# An antibody Fv against a BrnT family toxin, substitution by substitution

The surface this antibody covers includes the end of a helix and the loop after it, a turn between two strands, and a stretch near the C-terminus. It belongs to a BrnT family toxin from Acetobacteraceae. The structures and binding effects here all come from a prediction model, so take them as plausible estimates, not measurements.

Target: MTATHHAFDWHDEKSAACLAIRGFDFIYAARIFLGEVIEREDTRKDYGETRIQAVGMIEGCRYMVVYTRRGDVTWIISARRMHGKEWKKWQG

Starting Fv: VH: QVQLVQSGAEVKKPGASVKVSCKASGYTVTKFELNWVRQAPGQGLEWMGEITANPDDNYYDEKFQGRVTMTRDTSISTAYMELSRLRSDDTAVYYCAREYIRGEEYEAYWGQGTTVTVSS VL: DIQMTQSPSFLSASVGDRVTITCRASQSIGQLLAWYQQKPEKAPKRLIYKATSLQSGVPSRFSGSGSGTEFTLTISSLQPEDFATYYCQQEDDVPYTFGQGTKLEIK

A model of the two together, with the target as the first chain:
């Protein structure tokens, strides 16, 4: 079941780092939640909290956003662009 | 405003290597992501590859099969593209470029270009 | 790999003309296409992103259209500074390939 996403927050230094490193900030990345997203629990590591990988689109471009729930807030942890080859595997 | 500043022109012999640098001016980011594009004299633009924050996710166009490596020096906020076993048809202007999207503000930044000449 | 084919390769036109350049992708790329202008000995300058969105600071006589596999750059009234080479680039999947370019010359 896909969680409802109405409120977003993050550590400002992480959003600033994403902008500097990857060329977009978390305000931009949060826009994937305006459309349909595909979500999977992030089990790559034991984070001590549940983290969710969400894949969605912003103006046709694909992004992955990793978040955790803090109350009714979607707390964004990281974001990156997803290539078409990776997207196809993700759907798979 | 972010600017990408590239290293100066290079003259190389066939078989040598070249390492072009690209520094993001105006901030101290250690892992900034870039695309590399080259242009041979009188020819079109050719995308070479992408350096990402995670080196395992770097992508190099297959036409540079094992000859291109993209790295960075985190201490000076500088990315590098190294092309080995140079041939005369590697003579080109080499560009670094990145996208910058802040909210709904979209920008594309290109370095000034680095001329690499490969001749005997 | 996604191949990008521009048409025409060369275009001769006069100031004031309406100019159209076409780019075709070998598979659907949605709207993930950019248009670049390049003048001699200069880095490319992005004009259009995401097929239809005008880059800030680019004159409104430039417009982009298309989706899927066919895309068009239009200059509604050609100005002297518009004589340059134009490239499309797909941004859907790596390698992010360019079209071969369209050189726009003074008639």
């Amino acid at each position: 079941m896909t969680a409802t996403h109405h409120a977003f927050d993050w550590h400002d230094e992480k959003s600033a780092a994403c902008l500097a490193i990857r060329g977009f900030d978390f305000i931009y990345a949060a826009r994937i939640f305006l459309g349909e997203v595909i979500e999977r629990e992030d089990t790559r590591k034991d984070y001590g909290e549940t983290r969710i990988q969400a894949v969605g689109m912003i103006e046709g471009c694909r992004y992955m956003v990793v978040y955790t729930r803090r109350g009714d807030v979607t707390w964004i942890i990281s974001a990156r662009r997803m290539h078409g080859k990776e997207w196809k595997k993700w759907q798979g | 405003q972010v600017q990408l500043v590239q290293s100066g022109a290079e003259v190389k012999k066939p078989g040598a290597s070249v390492k072009v640098s690209c520094k993001a001016s105006g901030y101290t980011v250690t892992k900034f992501e870039l695309n590399w594009v080259r242009q041979a004299p009188g020819q079109g633009l050719e995308w070479m590859g992408e350096i990402t924050a995670n080196p395992d996710d770097n992508y190099y166009d297959e036409k540079f099969q094992g000859r291109v490596t993209m790295t960075r020096d985190t201490s000076i906020s500088t990315a590098y593209m190294e092309l080995s076993r140079l041939r005369s048809d590697d003579t080109a202007v080499y560009y670094c470029a990145r996208e910058y999207i802040r909210g709904e503000e979209y920008e594309a930044y290109w370095g000034q270009g680095t001329t690499v000449t490969v001749s005997s | 790999d996604i191949q990008m084919t521009q048409s025409p390769s060369f275009l001769s036109a006069s100031v004031g003309d309406r100019v159209t350049i076409t780019c075709r992708a070998s598979q659907s790329i949605g709207q993930l296409l950019a248009w670049y202008q390049q003048k001699p000995e200069k880095a490319p300058k992005r004009l259009i992103y995401k097929a239809t969105s005008l880059q800030s600071g680019v004159p409104s006589r430039f417009s982009g259209s298309g989706s899927g596999t066919e895309f068009t750059l239009t200059i509604s009234s050609l100005q002297p500074e518009d004589f340059a080479t134009y490239y499309c680039q797909q941004e859907d999947d790596v390698p992010y390939t360019f079209g071969q370019g369209t050189k726009l010359e003074i008639k």

Antibody residues are marked HC (heavy chain) or LC (light chain) and numbered sequentially along each chain, not by an antibody scheme. At the start, CDR-H1 and CDR-H3 cover the target from Leu19 to Tyr28. CDR-L1 and CDR-L2 meet the turn at target Glu59 to Cys61, and CDR-L3 lies along target Arg81 to Lys85.

Each round modifies the best design so far, called the reference, and is compared with it.

## The helix end and the loops around it

Round 1 combines HC R98I with LC L32K/D92W, and it ranks worse than the starting reference. HC Arg98 in CDR-H3 normally hydrogen-bonds to the backbone of target Leu19 and Ala20, which isoleucine's side chain cannot do. LC Leu32 rests against target Gly60 and Cys61, where lysine would add a charge, and tryptophan cannot keep the salt bridge from LC Asp92 to target Arg62. The model cannot place this variant reliably, and any of the three substitutions could be responsible.

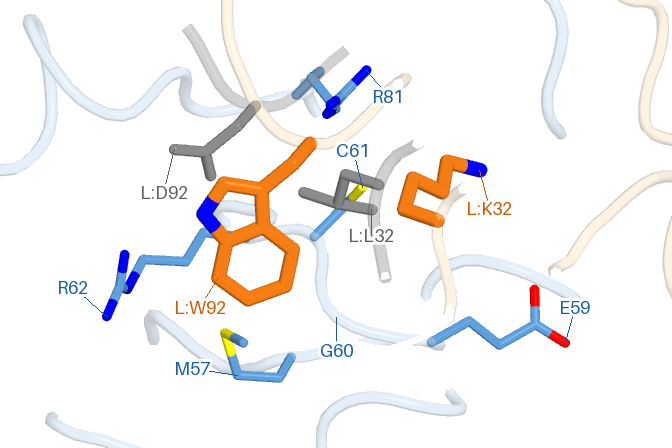
LC L32K/D92W near target Glu59 to Arg62 and Arg81, with old side chains in gray, new ones in orange and target residues in blue. Each close-up shows one of several predicted models, with close polar atoms joined by dashes; the text goes by what most predictions agree on, which may be fewer bonds.

In round 2, HC R98Y/R102S/Y106Q is predicted to diminish binding. Besides HC Arg98, it replaces HC Arg102, which lies against target Leu19, and HC Tyr106, which touches target Tyr28 and hydrogen-bonds to target Glu59. With so much of CDR-H3 changed and no trustworthy complex to inspect, the cost cannot be divided among them.

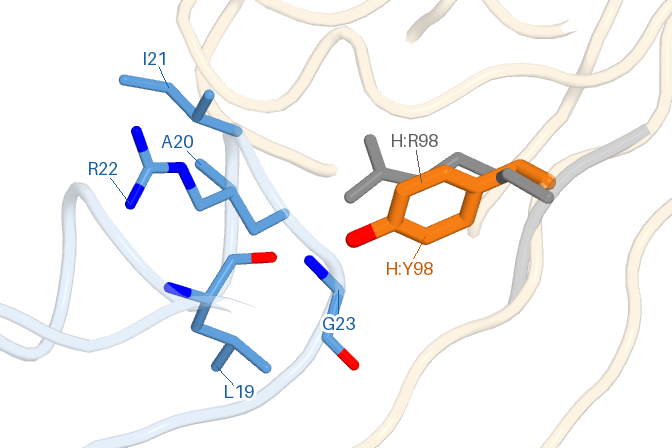
HC R98Y beside target Leu19 to Gly23, with the variant laid onto the earlier design's pose.

Round 3 takes HC R98Y alone, and computed binding goes down. The new contacts are uncertain, but the old ones suggest a reason. The end of a helix exposes backbone carbonyls, and arginine offers them both positive charge and hydrogen-bond donors. Tyrosine's neutral hydroxyl on a rigid ring is probably a poor replacement.

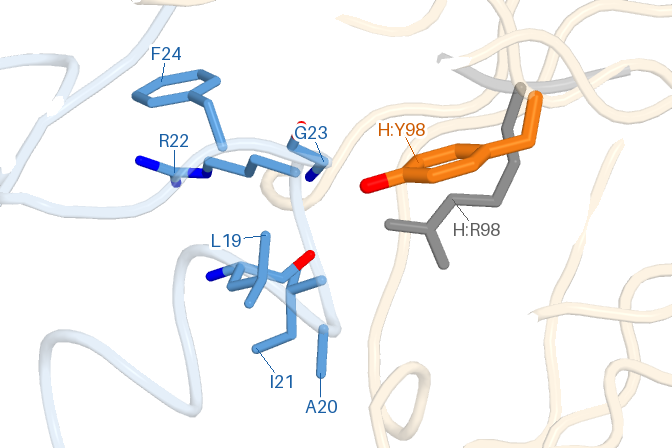
HC R98Y alone, superimposed on the earlier design's pose, next to target Leu19 to Phe24.

With HC E33M in round 4, predicted binding is reduced. HC Glu33 in CDR-H1 sits against target Ile21 and Arg22, sharing a main-chain hydrogen bond with the first and a salt bridge with the second. Methionine has similar reach but no charge, so the salt bridge is the likely loss, although the model gives no dependable structure to check.

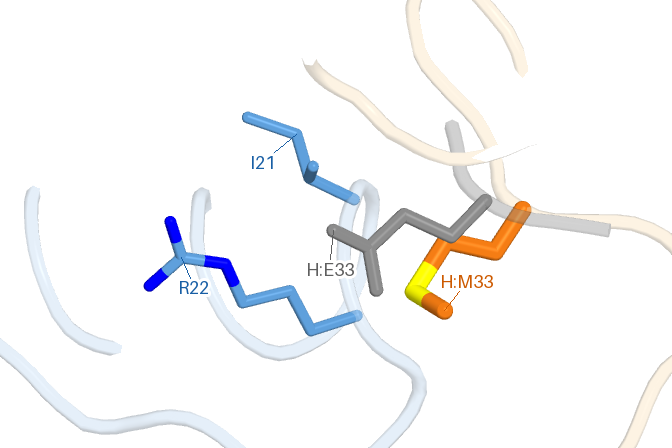
HC E33M with target Ile21 and Arg22.

Round 5 makes HC Y100I, and computed binding goes up sharply. The tyrosine in CDR-H3 leans on target Leu19, whereas isoleucine only grazes target Leu19 and Gly23, so added contact does not explain the gain. Perhaps the smaller, beta-branched residue relieves crowding or favors the loop's bound shape. This variant becomes the reference.

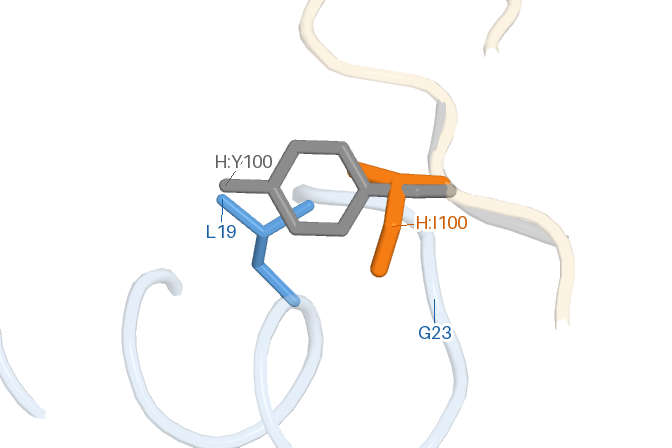
HC Y100I with target Leu19 and Gly23.

## CDR-H1, CDR-H3 and the CDR-L3 edge

Round 6, HC K31A/E104G with LC E91D, ranks far worse than the reference. HC Lys31 lies against target Ile21, which alanine hardly reaches. HC Glu104 only brushes target Arg31, and glycine makes no lasting contact and may loosen CDR-H3. LC Asp91 keeps the hydrogen bond from its backbone to target Arg81. Elsewhere, HC Ile101 loses its main-chain hydrogen bond with target Asp25. Lost packing and a floppier loop are both plausible causes, but neither is isolated.

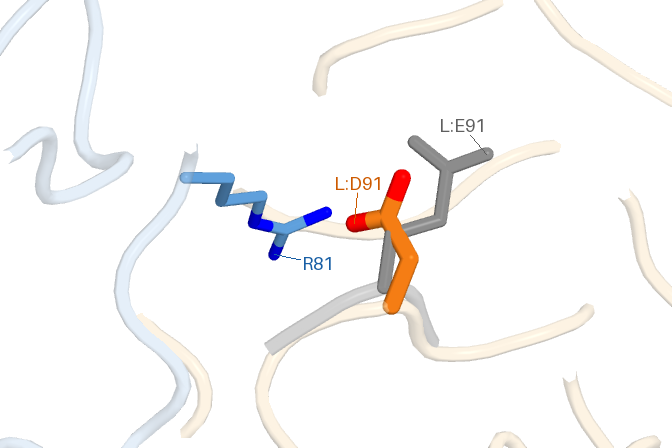
LC E91D with target Arg81.

HC E33W, in round 7, leaves the Fv far less likely to bind, by the model, and no reliable bound arrangement emerges. Like methionine, tryptophan removes the charge that pairs with target Arg22. Its large ring may also be hard to fit where the two backbones come close enough to hydrogen-bond.

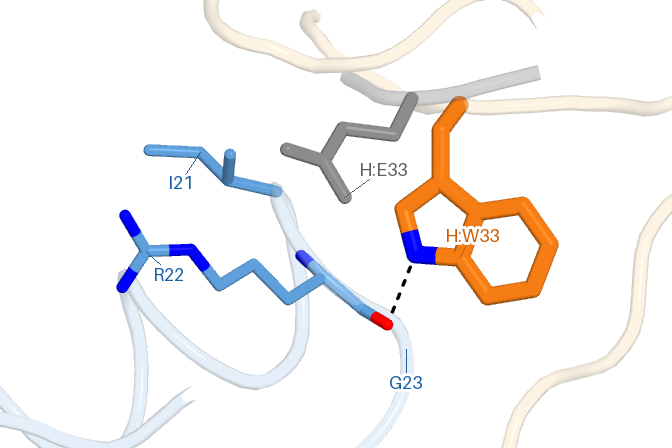
HC E33W with target Ile21, Arg22 and Gly23.

Round 8 brings HC V29S/G103N together with LC E91D, and predicted binding is improved. HC Val29 touches target Ala20 and Ile21, and serine here keeps only the Ala20 contact. HC Asn103 gives up the hydrogen bond that the glycine backbone makes to target Asp25. LC Asp91 adds a salt bridge with target Arg81 to its backbone hydrogen bond. New contacts also appear elsewhere: HC Tyr27 meets target Leu19, HC Tyr106 settles against target Glu59, and framework residue LC Asp1 pairs with target Lys85.

The gain may reflect a small resettling of the whole interface. LC E91D cannot take the credit alone, since it also occurs in round 6 without that salt bridge. The bond between HC Ile101 and target Asp25 is lost in both rounds, so it seems dispensable. All three substitutions carry forward.

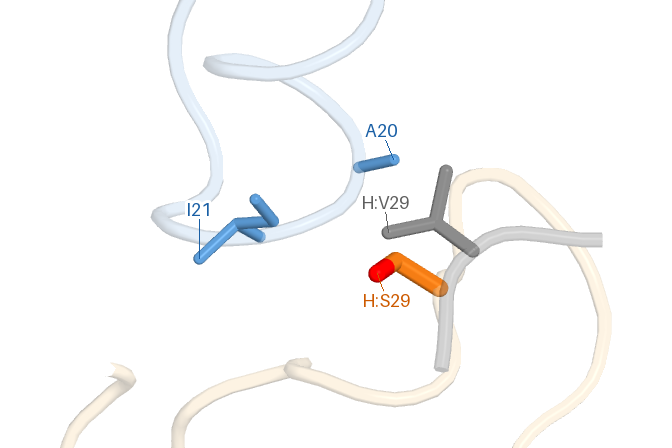
HC V29S with target Ala20 and Ile21.

## The flanks of CDR-H3 and the acidic side chains

Round 9 tries HC E99S, which ranks worse. Glutamate and serine both make only glancing contact with target Arg22 and Gly23. The changes show up nearby, as HC Ile100 closes in on target Gly23 while HC Tyr106 loses its packing against target Tyr28 and Glu59. HC Glu99 may help hold the loop in shape, or its charge may complement target Arg22 at a distance.

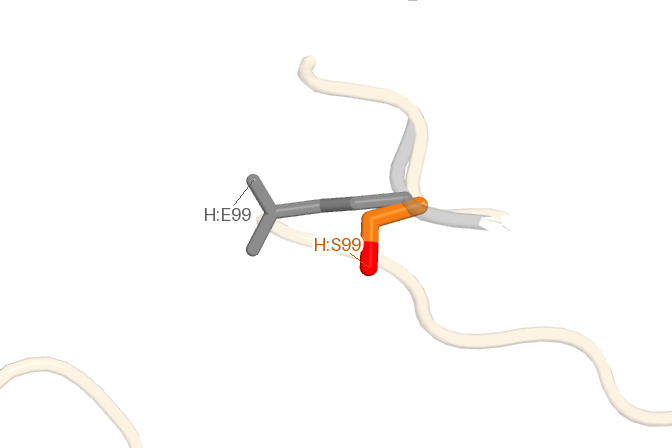
HC E99S, with no target residue close enough to be drawn.

Computed binding falls steeply with HC Y106V in round 10. The tyrosine both packs against and hydrogen-bonds to target Tyr28 and Glu59, linking two parts of the site. Valine is short, lacks a hydroxyl and holds no steady contact, which probably accounts for the drop. A new salt bridge from LC Lys50 to target Glu59 does not make up for it.

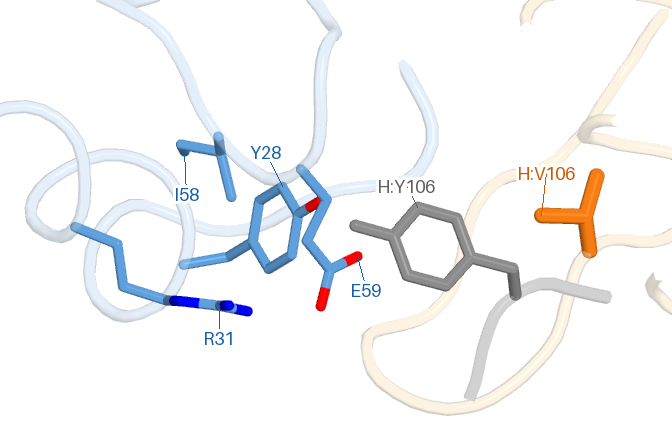
HC Y106V with target Tyr28, Arg31, Ile58 and Glu59.

In round 11, HC E33D/Y59A plus LC D92E is predicted to diminish binding greatly. HC Asp33 keeps the same kinds of contact as glutamate, including the salt bridge with target Arg22. LC Glu92 gains a salt bridge with target Arg62 and a main-chain hydrogen bond with target Gly84, where the reference's aspartate only skims the surface.

However, alanine removes the packing of HC Tyr59, in CDR-H2, against target Lys85. LC Asp1 also loses its salt bridge with that lysine, and HC Tyr106 its packing against target Glu59. A weaker hold on target Lys85 is a reasonable suspect, though the shorter acid at HC 33 could also contribute. The round 8 design remains the reference.

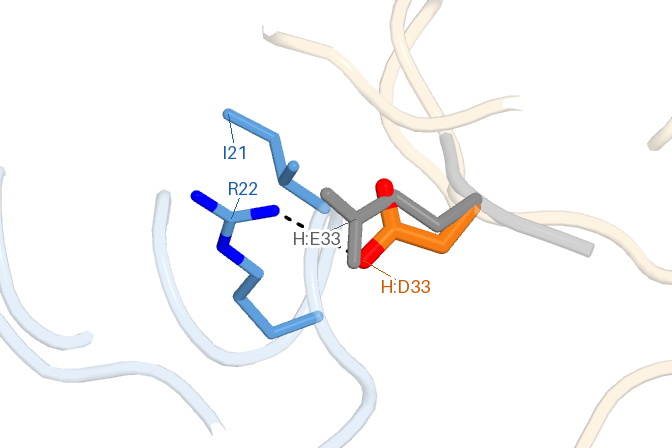
HC E33D with target Ile21 and Arg22.

## The turn beside CDR-L1

Round 12 introduces LC Q31I, and the model finds the Fv more likely to bind. Glutamine has no persistent partner on the target, while isoleucine rests on target Gly60. Glycine leaves its backbone exposed, so a nonpolar side chain can plausibly lie close against the turn. LC Lys50 also gains a hydrogen bond to the backbone of target Glu59. The substitution joins the reference.

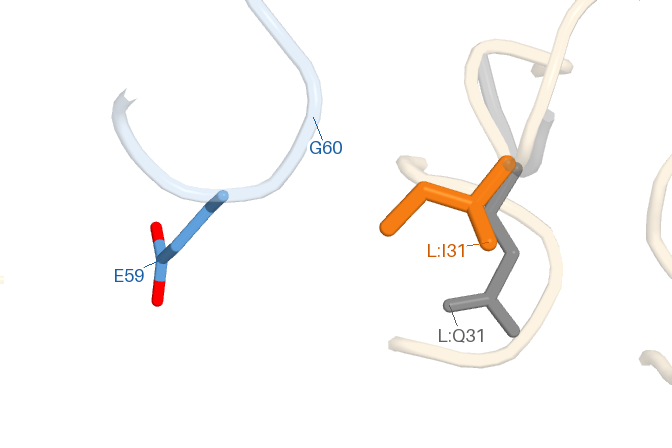
LC Q31I with target Glu59 and Gly60.

## The helix face and the neighboring aromatic patch

With HC T28V in round 13, computed binding goes down. Both residues sit at the edge of the interface, scarcely reaching target Ala20, and HC Ser29 even gains a main-chain hydrogen bond with that alanine. The contacts do not explain the result. Threonine's hydroxyl may simply suit this part of CDR-H1 better than a methyl group.

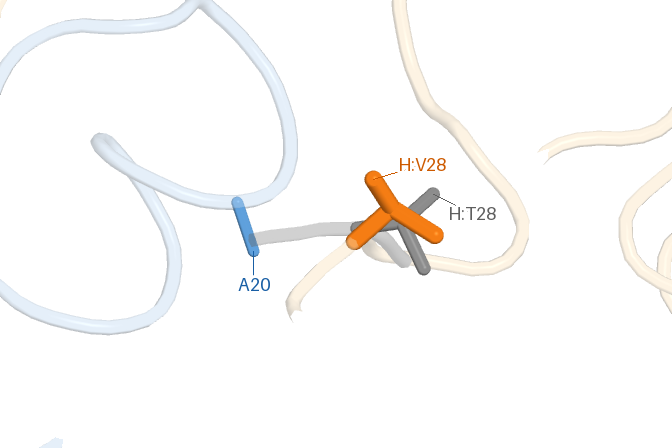
HC T28V with target Ala20.

Round 14 makes HC I101M, and predicted binding is much reduced. Methionine retains the main-chain hydrogen bond with target Gly23 and the packing against target Phe24 and Tyr28. The only contact lost is the salt bridge from LC Asp1 to target Lys85, which hardly explains so large a drop. Compact, branched isoleucine may fit the aromatic patch more snugly than flexible methionine.

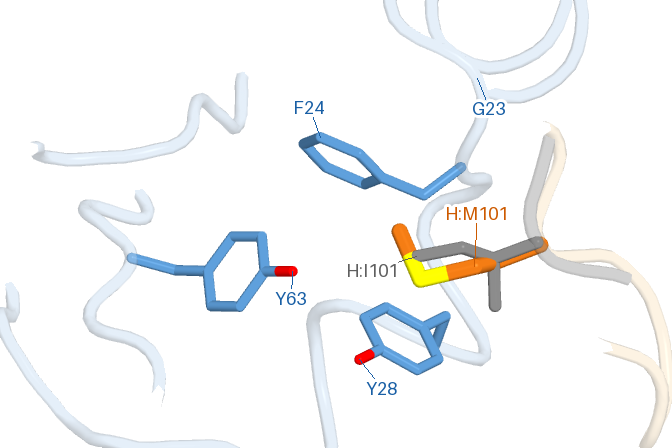
HC I101M with target Gly23, Phe24, Tyr28 and Tyr63.

HC K31W, in round 15, ranks worse. Tryptophan lies against target Ile21 as lysine does, but HC Tyr27 loses its contact with target Leu19. The bulkier ring gains no new partner and may nudge CDR-H1 out of position.

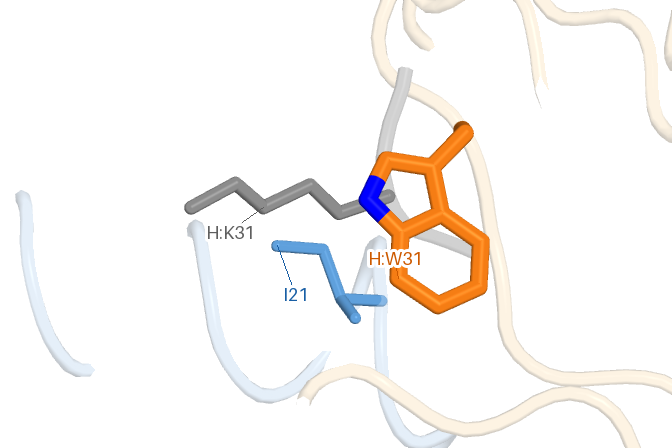
HC K31W with target Ile21.

## The whole interface

The best design of the series is the reference from round 12, carrying HC V29S/Y100I/G103N and LC Q31I/E91D. It ranks far better than the start, and the model is confident about its interface.

Final Fv: VH: QVQLVQSGAEVKKPGASVKVSCKASGYTSTKFELNWVRQAPGQGLEWMGEITANPDDNYYDEKFQGRVTMTRDTSISTAYMELSRLRSDDTAVYYCAREIIRNEEYEAYWGQGTTVTVSS VL: DIQMTQSPSFLSASVGDRVTITCRASQSIGILLAWYQQKPEKAPKRLIYKATSLQSGVPSRFSGSGSGTEFTLTISSLQPEDFATYYCQQDDDVPYTFGQGTKLEIK

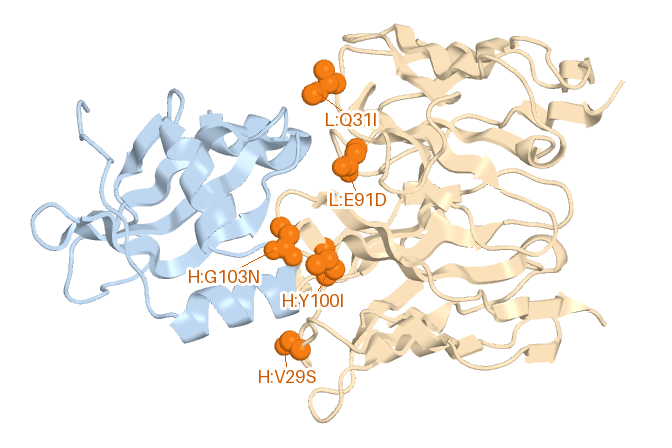
The final complex, with the target in pale blue, the Fv in pale orange and side chains that differ from the start as orange spheres.

At the target's helix end, the predictions favor arginine at HC 98 to meet the exposed backbone and glutamate at HC 33 to pair with target Arg22. On the aromatic patch they favor isoleucine at HC 101 against target Phe24 and Tyr28, with tyrosine at HC 106 spanning target Tyr28 and Glu59. Isoleucine is strongly preferred to tyrosine at HC 100, despite making little contact.

The turn at target Gly60 suits aliphatic side chains, as in LC Ile31 and Leu32. The basic stretch at target Arg81 and Lys85 is met in the best design by LC Asp91, Asp93 and Asp1, together with HC Tyr59, though none of these four is tested alone.

The predictions argue against removing the charge at HC 33, 98 or 99, shrinking HC 106, or placing tryptophan at HC 31 or 33. Even mild-looking substitutions such as HC I101M and T28V reduce predicted binding, so keeping the same contacts is no guarantee of keeping the same rank.